Q: Which surface of the target does this nanobody cover? The target is a chromosomal replication initiator DnaA C-terminal domain-containing protein.

Target sequence: MCKADIFNEIIQVVSRETEIAPKVILSGSKEAEVVDARYLLVYFLFKEGFYPSQIASLVGKTKRAVNYMLSNFSSRVRCGKMMGIYRERIGNELGKN

Starting nanobody: QLQLVESGGGLVQAGGSMRLSCAASGTIYDYIMGWHRQAPGKQRELVARIYSEYPVYDDSVKGRFTISRDNTKNTVYLQMNSLKVEDTAVYYCAANSLGGSFDDLSEVEYWGQGTQVTVSS

In silico complex, binder last:
Amino acid sequence: MCKADIFNEIIQVVSRETEIAPKVILSGSKEAEVVDARYLLVYFLFKEGFYPSQIASLVGKTKRAVNYMLSNFSSRVRCGKMMGIYRERIGNELGKN
Amino acid sequence: QLQLVESGGGLVQAGGSMRLSCAASGTIYDYIMGWHRQAPGKQRELVARIYSEYPVYDDSVKGRFTISRDNTKNTVYLQMNSLKVEDTAVYYCAANSLGGSFDDLSEVEYWGQGTQVTVSS
């Protein structure tokens, strides 16, 4: 699969599980649930082989911001009840393929 | 080597519409494609970009401009509606493979020659 196909699959699964539309995930919204969805998108893109610089290009952030999000992801999962649930559901859905 | 050729620019009255096209010399499917613009005396700035089916817009054009692409024609379009005098600029088509920031001018891999858009009051 091309990276564009993988990106589309990941953002669609994240969008479906979090109930945040893709254009909102990719927006500059600072609403907590949108920020959580964006963290999930960044995390799963990284797990699927995207480099931080590529993720930065895709989500319109700096490489430093992406690295920060990746390094803080575990903390957000520990502190956010829904983050752990979303990570599990999204991970299971992507793993079926 | 990807080559980009813009077309569709010109003179239009404020409130009017215009569509720009950018024809690429090769497959654009896995590229970030988009448009920057440079107004007189200003730095080149992002207008819109698109990867896969997902566009991103600068706040100044959101709701007025629509970026789209036709992968079978290797062409990207910018539909510009409700044009304002401040939209007057040279519009440049641009392309990046993943790995460089499309929003950072120094990291853009391919540029077109530009097409002038002039919005008269």
């Amino acid at each position: 699969m091309c990276k564009a196909d993988i990106f589309n699959e990941i953002i669609q699964v994240v969008s479906r599980e979090t109930e945040i539309a893709p254009k909102v995930i990719l927006s500059g919204s600072k609403e907590a649930e949108v920020v959580d969805a964006r963290y999930l998108l960044v995390y799963f893109l990284f797990k699927e082989g995207f480099y931080p610089s590529q993720i930065a290009s895709l989500v319109g952030k700096t490489k430093r911001a992406v690295n920060y999000m990746l390094s803080n992801f575990s903390s957000r999962v520990r502190c956010g009840k829904m983050m752990g649930i979303y990570r599990e559901r999204i991970g299971n859905e992507l793993g079926k393929n | 080597q990807l080559q980009l050729v813009e077309s569709g620019g010109g003179l239009v009255q404020a409130g009017g519409s215009m569509r720009l096209s950018c024809a690429a010399s090769g497959t654009i499917y896995d590229y970030i494609m988009g448009w920057h613009r440079q107004a007189p005396g200003k730095q080149r700035e992002l207008v819109a970009r698109i990867y896969s089916e997902y566009p991103v817009y600068d706040d100044s054009v959101k709701g007025r401009f629509t970026i789209s692409r036709d992968n079978t024609k290797n062409t990207v379009y910018l539909q510009m509606n409700s044009l304002k005098v401040e939209d007057t600029a040279v519009y440049y088509c641009a392309a990046n493979s993943l790995g460089g920031s499309f929003d950072d001018l120094s990291e853009v891999e391919y540029w077109g020659q530009g097409t002038q858009v002039t919005v008269s009051s």

A: It covers a mostly helical surface, where the target's nonpolar Ala4, Phe7, Ile11, Pro22, Leu26, Phe50 and Leu58 lie among polar residues such as Asp5, Asn8 and Ser57. Every structure and binding outcome here is computed, not measured. Numbering runs sequentially along each chain and follows no antibody scheme.

Q: What does p.Tyr51Trp do in the binder's CDR2?

A: It is predicted to diminish binding greatly. Tyr51 hydrogen-bonds to the backbone of target Ala4 and rests against Ala4, Phe7 and Leu58. Tryptophan is larger and lacks the hydroxyl, so it may not fit this arrangement, but the variant cannot be placed reliably.

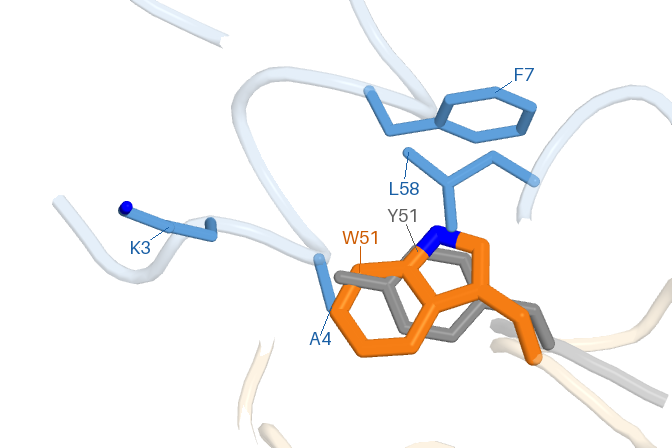
Binder p.Tyr51Trp near target Ala4, Phe7 and Leu58, with the old side chain gray, the new one orange and target residues blue. Each close-up shows one of several predicted models, with close polar atoms joined by dashes; only those that persist from model to model count as bonds in the text.

Q: And a smaller residue there, p.Tyr51Val?

A: That is far inferior by the score. No dependable pose emerges, though valine presumably falls short of the surface that tyrosine covers, and its side chain cannot hydrogen-bond.

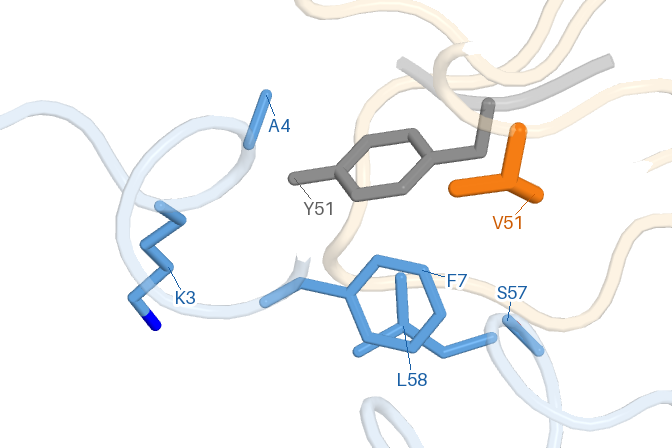
Binder p.Tyr51Val with target Ala4, Phe7, Ser57 and Leu58.

Q: What about p.Ile32Val/p.Leu98Tyr?

A: The pair is inferior by the score. In CDR1, Ile32 meets target Ser57, while Leu98 in CDR3 lies against target Lys3, Phe50, Gln54 and Leu58. The new contacts are uncertain, and neither substitution can be blamed alone.

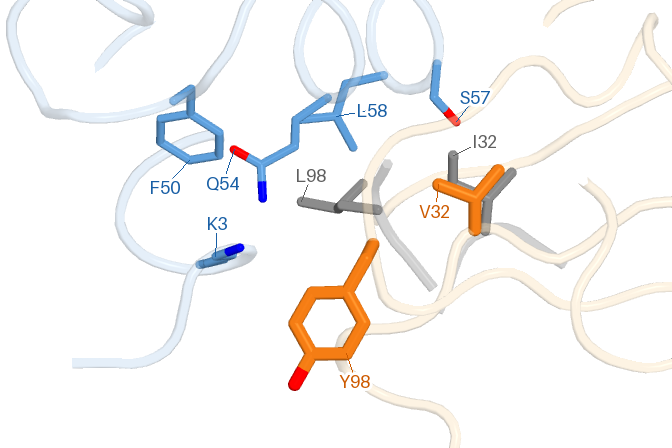
Binder p.Ile32Val/p.Leu98Tyr with target Lys3, Phe50, Gln54, Ser57 and Leu58.

Q: How does p.Tyr51Leu fare?

A: Predicted binding diminishes sharply. Leucine is hydrophobic but offers neither a flat ring for target Phe7 nor a hydroxyl for the Ala4 backbone. That explanation is an inference, since its placement is unresolved.

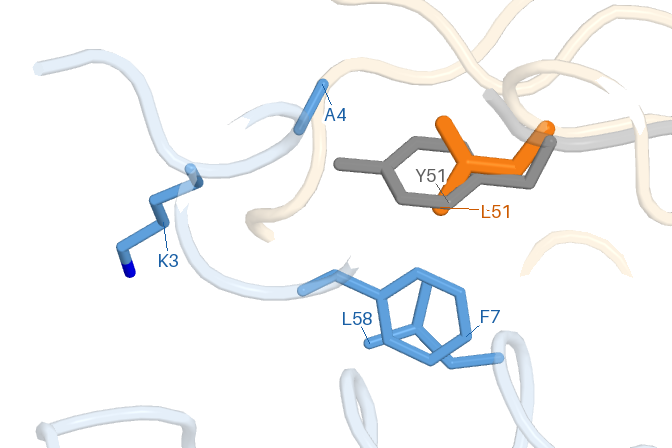
Binder p.Tyr51Leu with target Lys3, Ala4, Phe7 and Leu58.

Q: Further along CDR2, what comes of p.Tyr54Asp?

A: By the score, it is far inferior. Tyr54 spreads across target Phe7, Asn8, Ile11, Pro22 and Leu26, and hydrogen-bonds to Asn8 and Gln12. The variant has no trustworthy pose, but a short, charged side chain probably suits this largely nonpolar patch poorly.

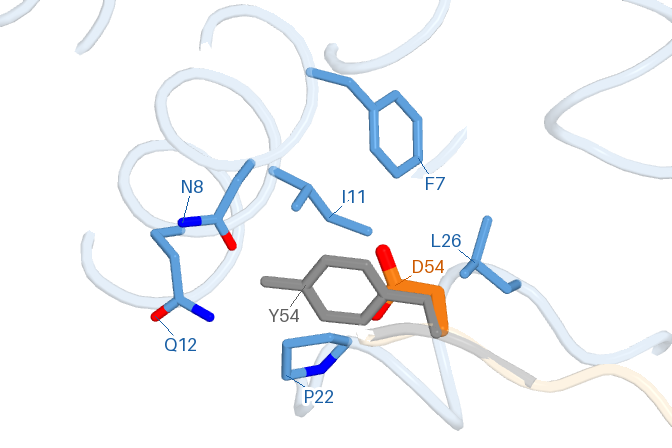
Binder p.Tyr54Asp, laid onto the earlier pose, with target Phe7, Asn8, Ile11, Gln12, Pro22 and Leu26.

Q: And p.Arg49Tyr/p.Tyr54Arg?

A: Together they are expected to diminish binding greatly. They remove both the arginine that hydrogen-bonds to the backbone of target Ser57 and Leu58 and the ring that covers the Ile11 patch. Either loss could matter, and what the replacements touch is unclear.

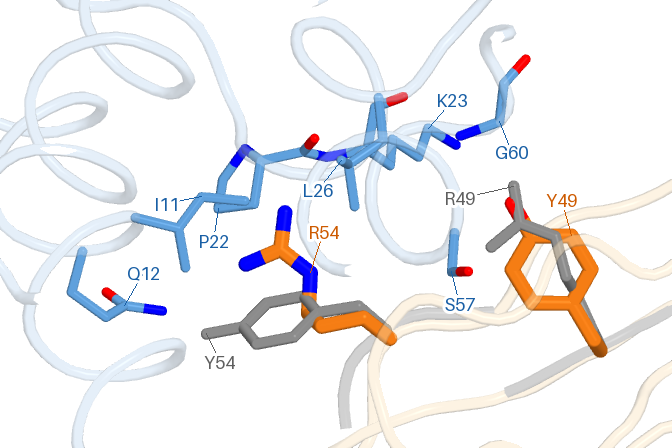
Binder p.Arg49Tyr/p.Tyr54Arg, laid onto the earlier pose, with target Ile11, Gln12, Pro22, Leu26 and Ser57.

Q: What happens with p.Tyr29Arg/p.Leu105Val?

A: This variant is predicted to boost binding greatly and becomes the working design. In CDR1, Tyr29 contacts target Cys2, Ala4 and Asp5, with a hydrogen bond to Asp5. Arg29 keeps the Cys2 contact and forms a salt bridge with Asp5. Position 105 in CDR3 makes no lasting target contact with either side chain.

Elsewhere, binder Gly99 gains a backbone hydrogen bond to target Ser57, while binder Arg49 loses its bond to that residue. The new charge pair is a plausible source of the gain, but the two substitutions are not assessed separately.

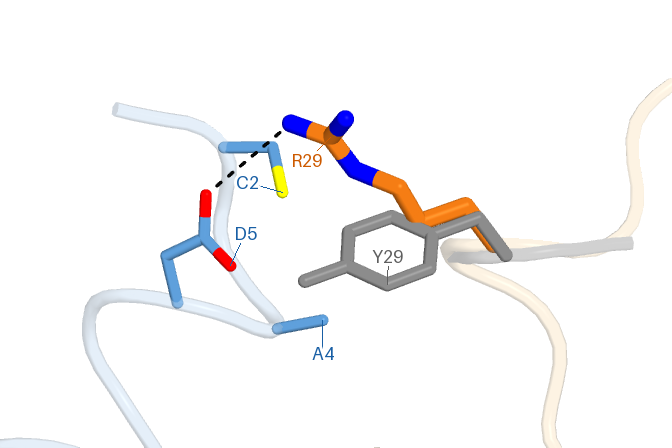
Binder p.Tyr29Arg with target Cys2, Ala4 and Asp5.

Q: On that background, what does p.Ser52Lys do?

A: It is far inferior by the score. Ser52 in CDR2 only grazes target Ala4, Phe7 and Asn8. A long lysine may lack room there, although no reliable structure confirms it.

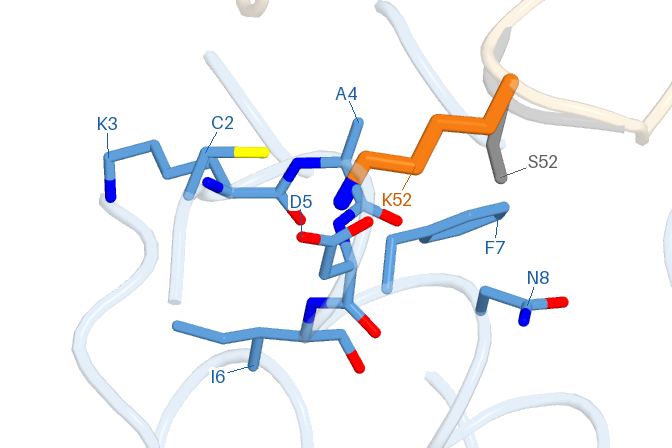
Binder p.Ser52Lys, laid onto the earlier pose, with target Ala4, Asp5, Phe7 and Asn8.

Q: And the opposite charge, p.Ser52Asp?

A: Binding is predicted to diminish. Asp52 still brushes target Ala4 and Asn8 but no longer Phe7. So small a change in contacts explains little, though a charge without a partner may be costly here.

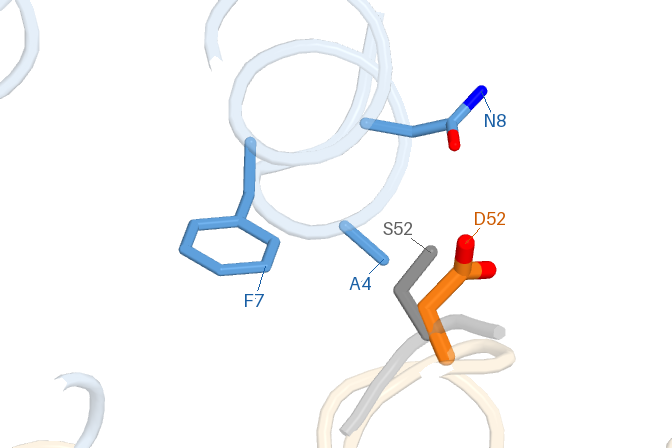
Binder p.Ser52Asp with target Ala4, Phe7 and Asn8.

Q: In CDR1, how does p.Asp30Trp compare?

A: It is far inferior to the working design by the score. Asp30 sits against target Cys2 and hydrogen-bonds to the Ala4 backbone. Tryptophan's position is uncertain, but its bulky ring is unlikely to replace a compact hydrogen-bond acceptor.

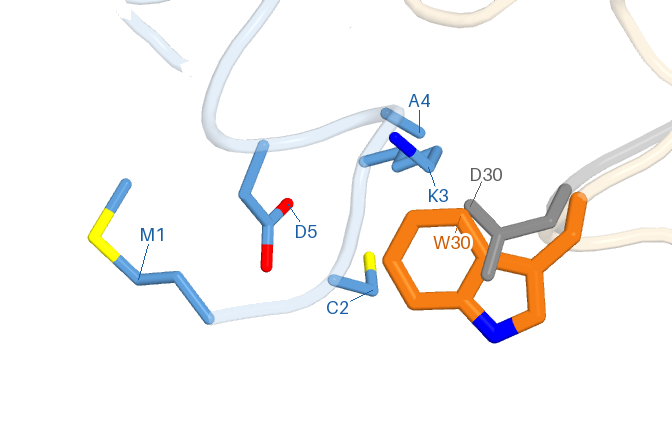
Binder p.Asp30Trp, laid onto the earlier pose, with target Cys2, Lys3, Ala4 and Asp5.

Q: What about p.Ser52Phe?

A: Modelled binding diminishes steeply, and no settled pose results. Serine's light contact with target Ala4, Phe7 and Asn8 need not mean there is space to fill. As with lysine, size may be the trouble.

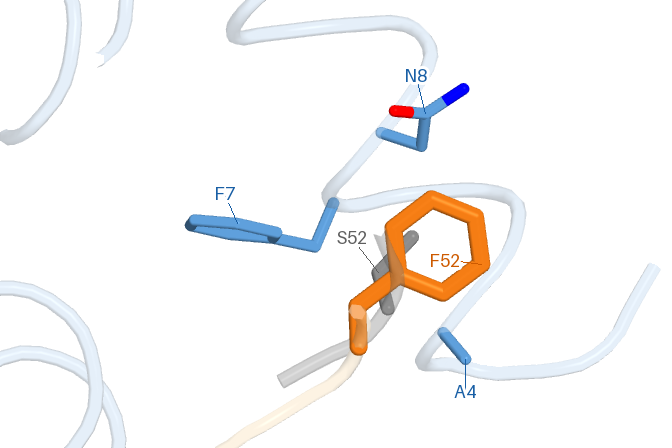
Binder p.Ser52Phe with target Ala4, Phe7 and Asn8.

Q: What is the result for p.Asp30Leu?

A: It is predicted to diminish binding greatly. Leucine is close to aspartate in shape, but its side chain cannot hydrogen-bond to the backbone of target Ala4. Although the geometry is unresolved, this suggests that polarity matters here beyond size.

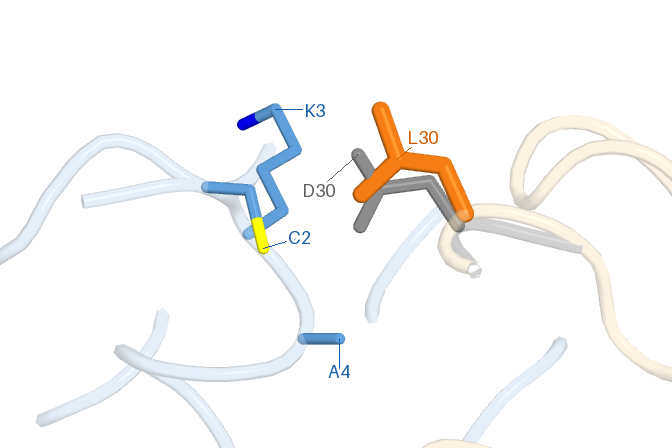
Binder p.Asp30Leu, laid onto the earlier pose, with target Cys2, Lys3 and Ala4.

Q: How does a flexible side chain do, in p.Tyr51Met?

A: The variant is far inferior by the score and cannot be positioned with confidence. Flexibility apparently does not make up for losing the ring against target Phe7 and Leu58 and the bond to Ala4.

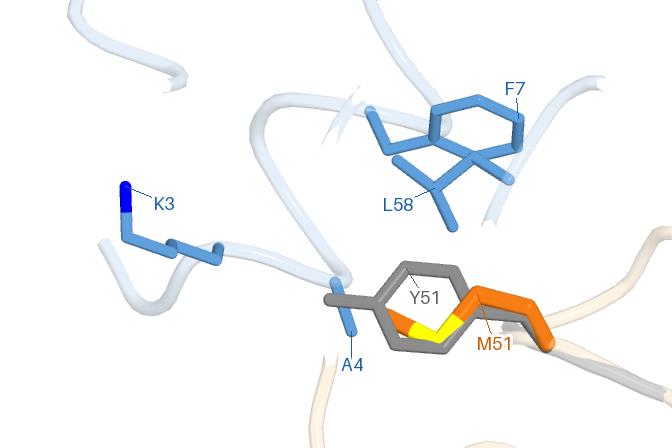
Binder p.Tyr51Met, laid onto the earlier pose, with target Lys3, Ala4, Phe7 and Leu58.

Q: And p.Leu98Tyr by itself?

A: It greatly diminishes predicted binding. Tyr98 keeps leucine's contacts with target Lys3 and Gln54 but loses the hydrophobic Phe50 and Leu58. Other binder residues adjust: Ile32 reaches target Leu58, Arg49 switches its hydrogen bond from the backbone of Leu58 to that of Ser57, and Phe102 replaces Gly99 in making a backbone bond to Ser57. These new contacts seem not to repay the lost nonpolar fit.

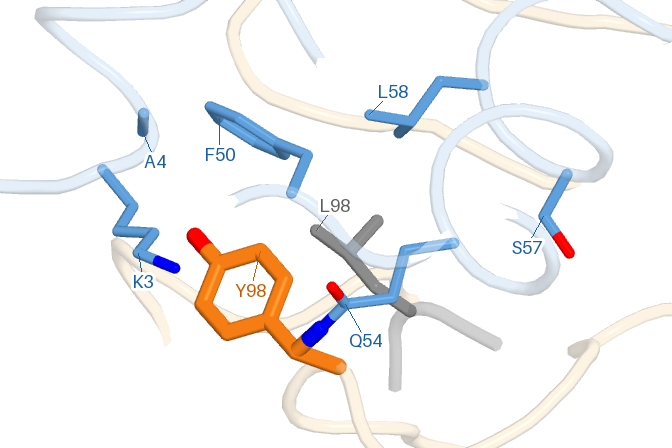
Binder p.Leu98Tyr with target Lys3, Phe50, Gln54, Ser57 and Leu58.

Q: What does p.Pro55Gly do in CDR2?

A: It is far superior by the score and joins the working design. Neither proline nor glycine holds a steady contact with the target, but the neighbouring binder residue Val56 now leans on target Leu26. Glycine may free the backbone so that the loop settles against this nonpolar surface.

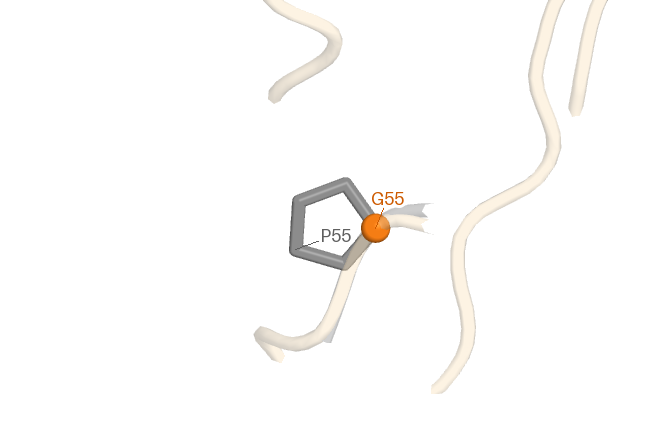
Binder p.Pro55Gly, with no target residue near enough to draw.

Q: With that in place, what about p.Tyr51Ile?

A: Binding is expected to diminish greatly, and the pose is uncertain. Like every other replacement here, isoleucine cannot pair a ring against target Phe7 and Leu58 with a hydroxyl for the Ala4 backbone, which is probably what this site favors.

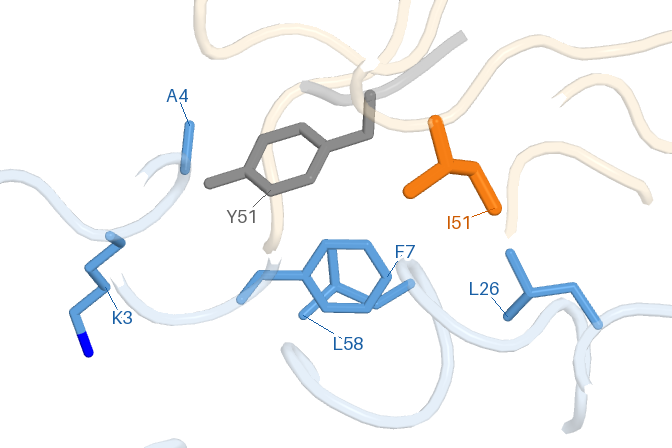
Binder p.Tyr51Ile with target Ala4, Phe7, Leu26 and Leu58.

Q: How does p.Tyr54Trp turn out?

A: It is about level by the score, so the working design keeps tyrosine. Trp54 lies against target Phe7, Ile11, Gln12 and Pro22 and still hydrogen-bonds to Asn8, while giving up the Leu26 contact and the bond to Gln12. A broad aromatic side chain able to donate a hydrogen bond appears sufficient.

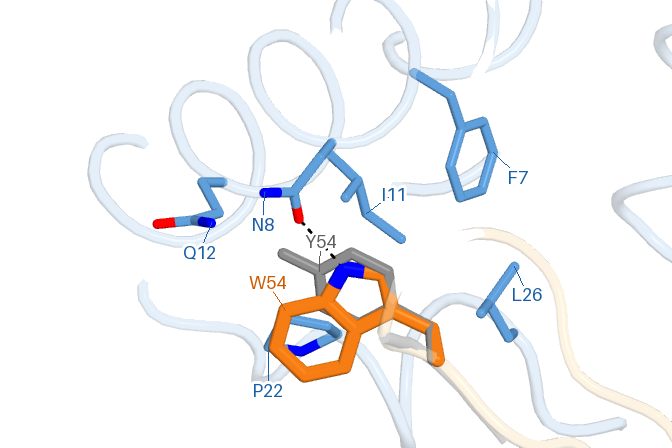
Binder p.Tyr54Trp with target Phe7, Asn8, Ile11, Gln12, Pro22 and Leu26.

Q: And p.Gly100Pro in CDR3?

A: It is predicted to boost binding and is carried forward. In this background, both glycine and proline only skim target Ser57, so the contacts do not explain the gain. Proline may steady the loop in a useful shape.

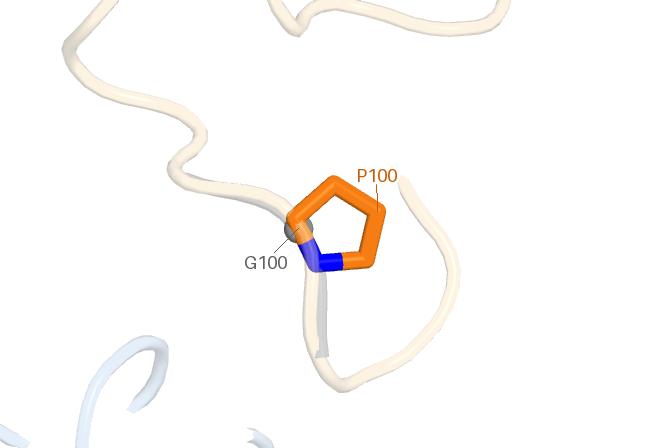
Binder p.Gly100Pro, with no target residue near enough to draw.

Q: Which design ranks highest overall?

A: The one carrying p.Tyr29Arg/p.Pro55Gly/p.Gly100Pro/p.Leu105Val. It is far superior to the start by the score, and its interface is predicted with confidence.

Its sequence: QLQLVESGGGLVQAGGSMRLSCAASGTIRDYIMGWHRQAPGKQRELVARIYSEYGVYDDSVKGRFTISRDNTKNTVYLQMNSLKVEDTAVYYCAANSLGPSFDDVSEVEYWGQGTQVTVSS

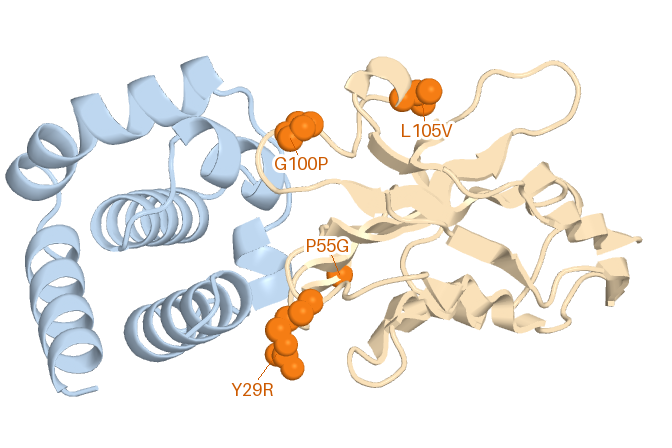
The whole final complex, with the target pale blue, the binder pale orange and the side chains that differ from the start as orange spheres.

Q: What does this target want from a binder?

A: The predictions favor two aromatic residues in CDR2. Tyr51 covers target Phe7 and Leu58 while bonding to the Ala4 backbone, and tyrosine or tryptophan at 54 spans the patch around target Ile11. In CDR3, they favor Leu98 against target Phe50 and Leu58. Around these sit the binder's polar contacts: Asp30 to the Ala4 backbone, Arg49 to the Leu58 backbone, the Gly99 backbone to Ser57, and Arg29, assessed only alongside Val105, to Asp5. Loop shape also seems to count, with glycine preferred at 55 and proline at 100 despite little direct contact.

They disfavor aliphatic residues, methionine or tryptophan at binder position 51, hydrophobic residues at 30, bulk or charge in place of Ser52, aspartate at 54 and tyrosine at 98.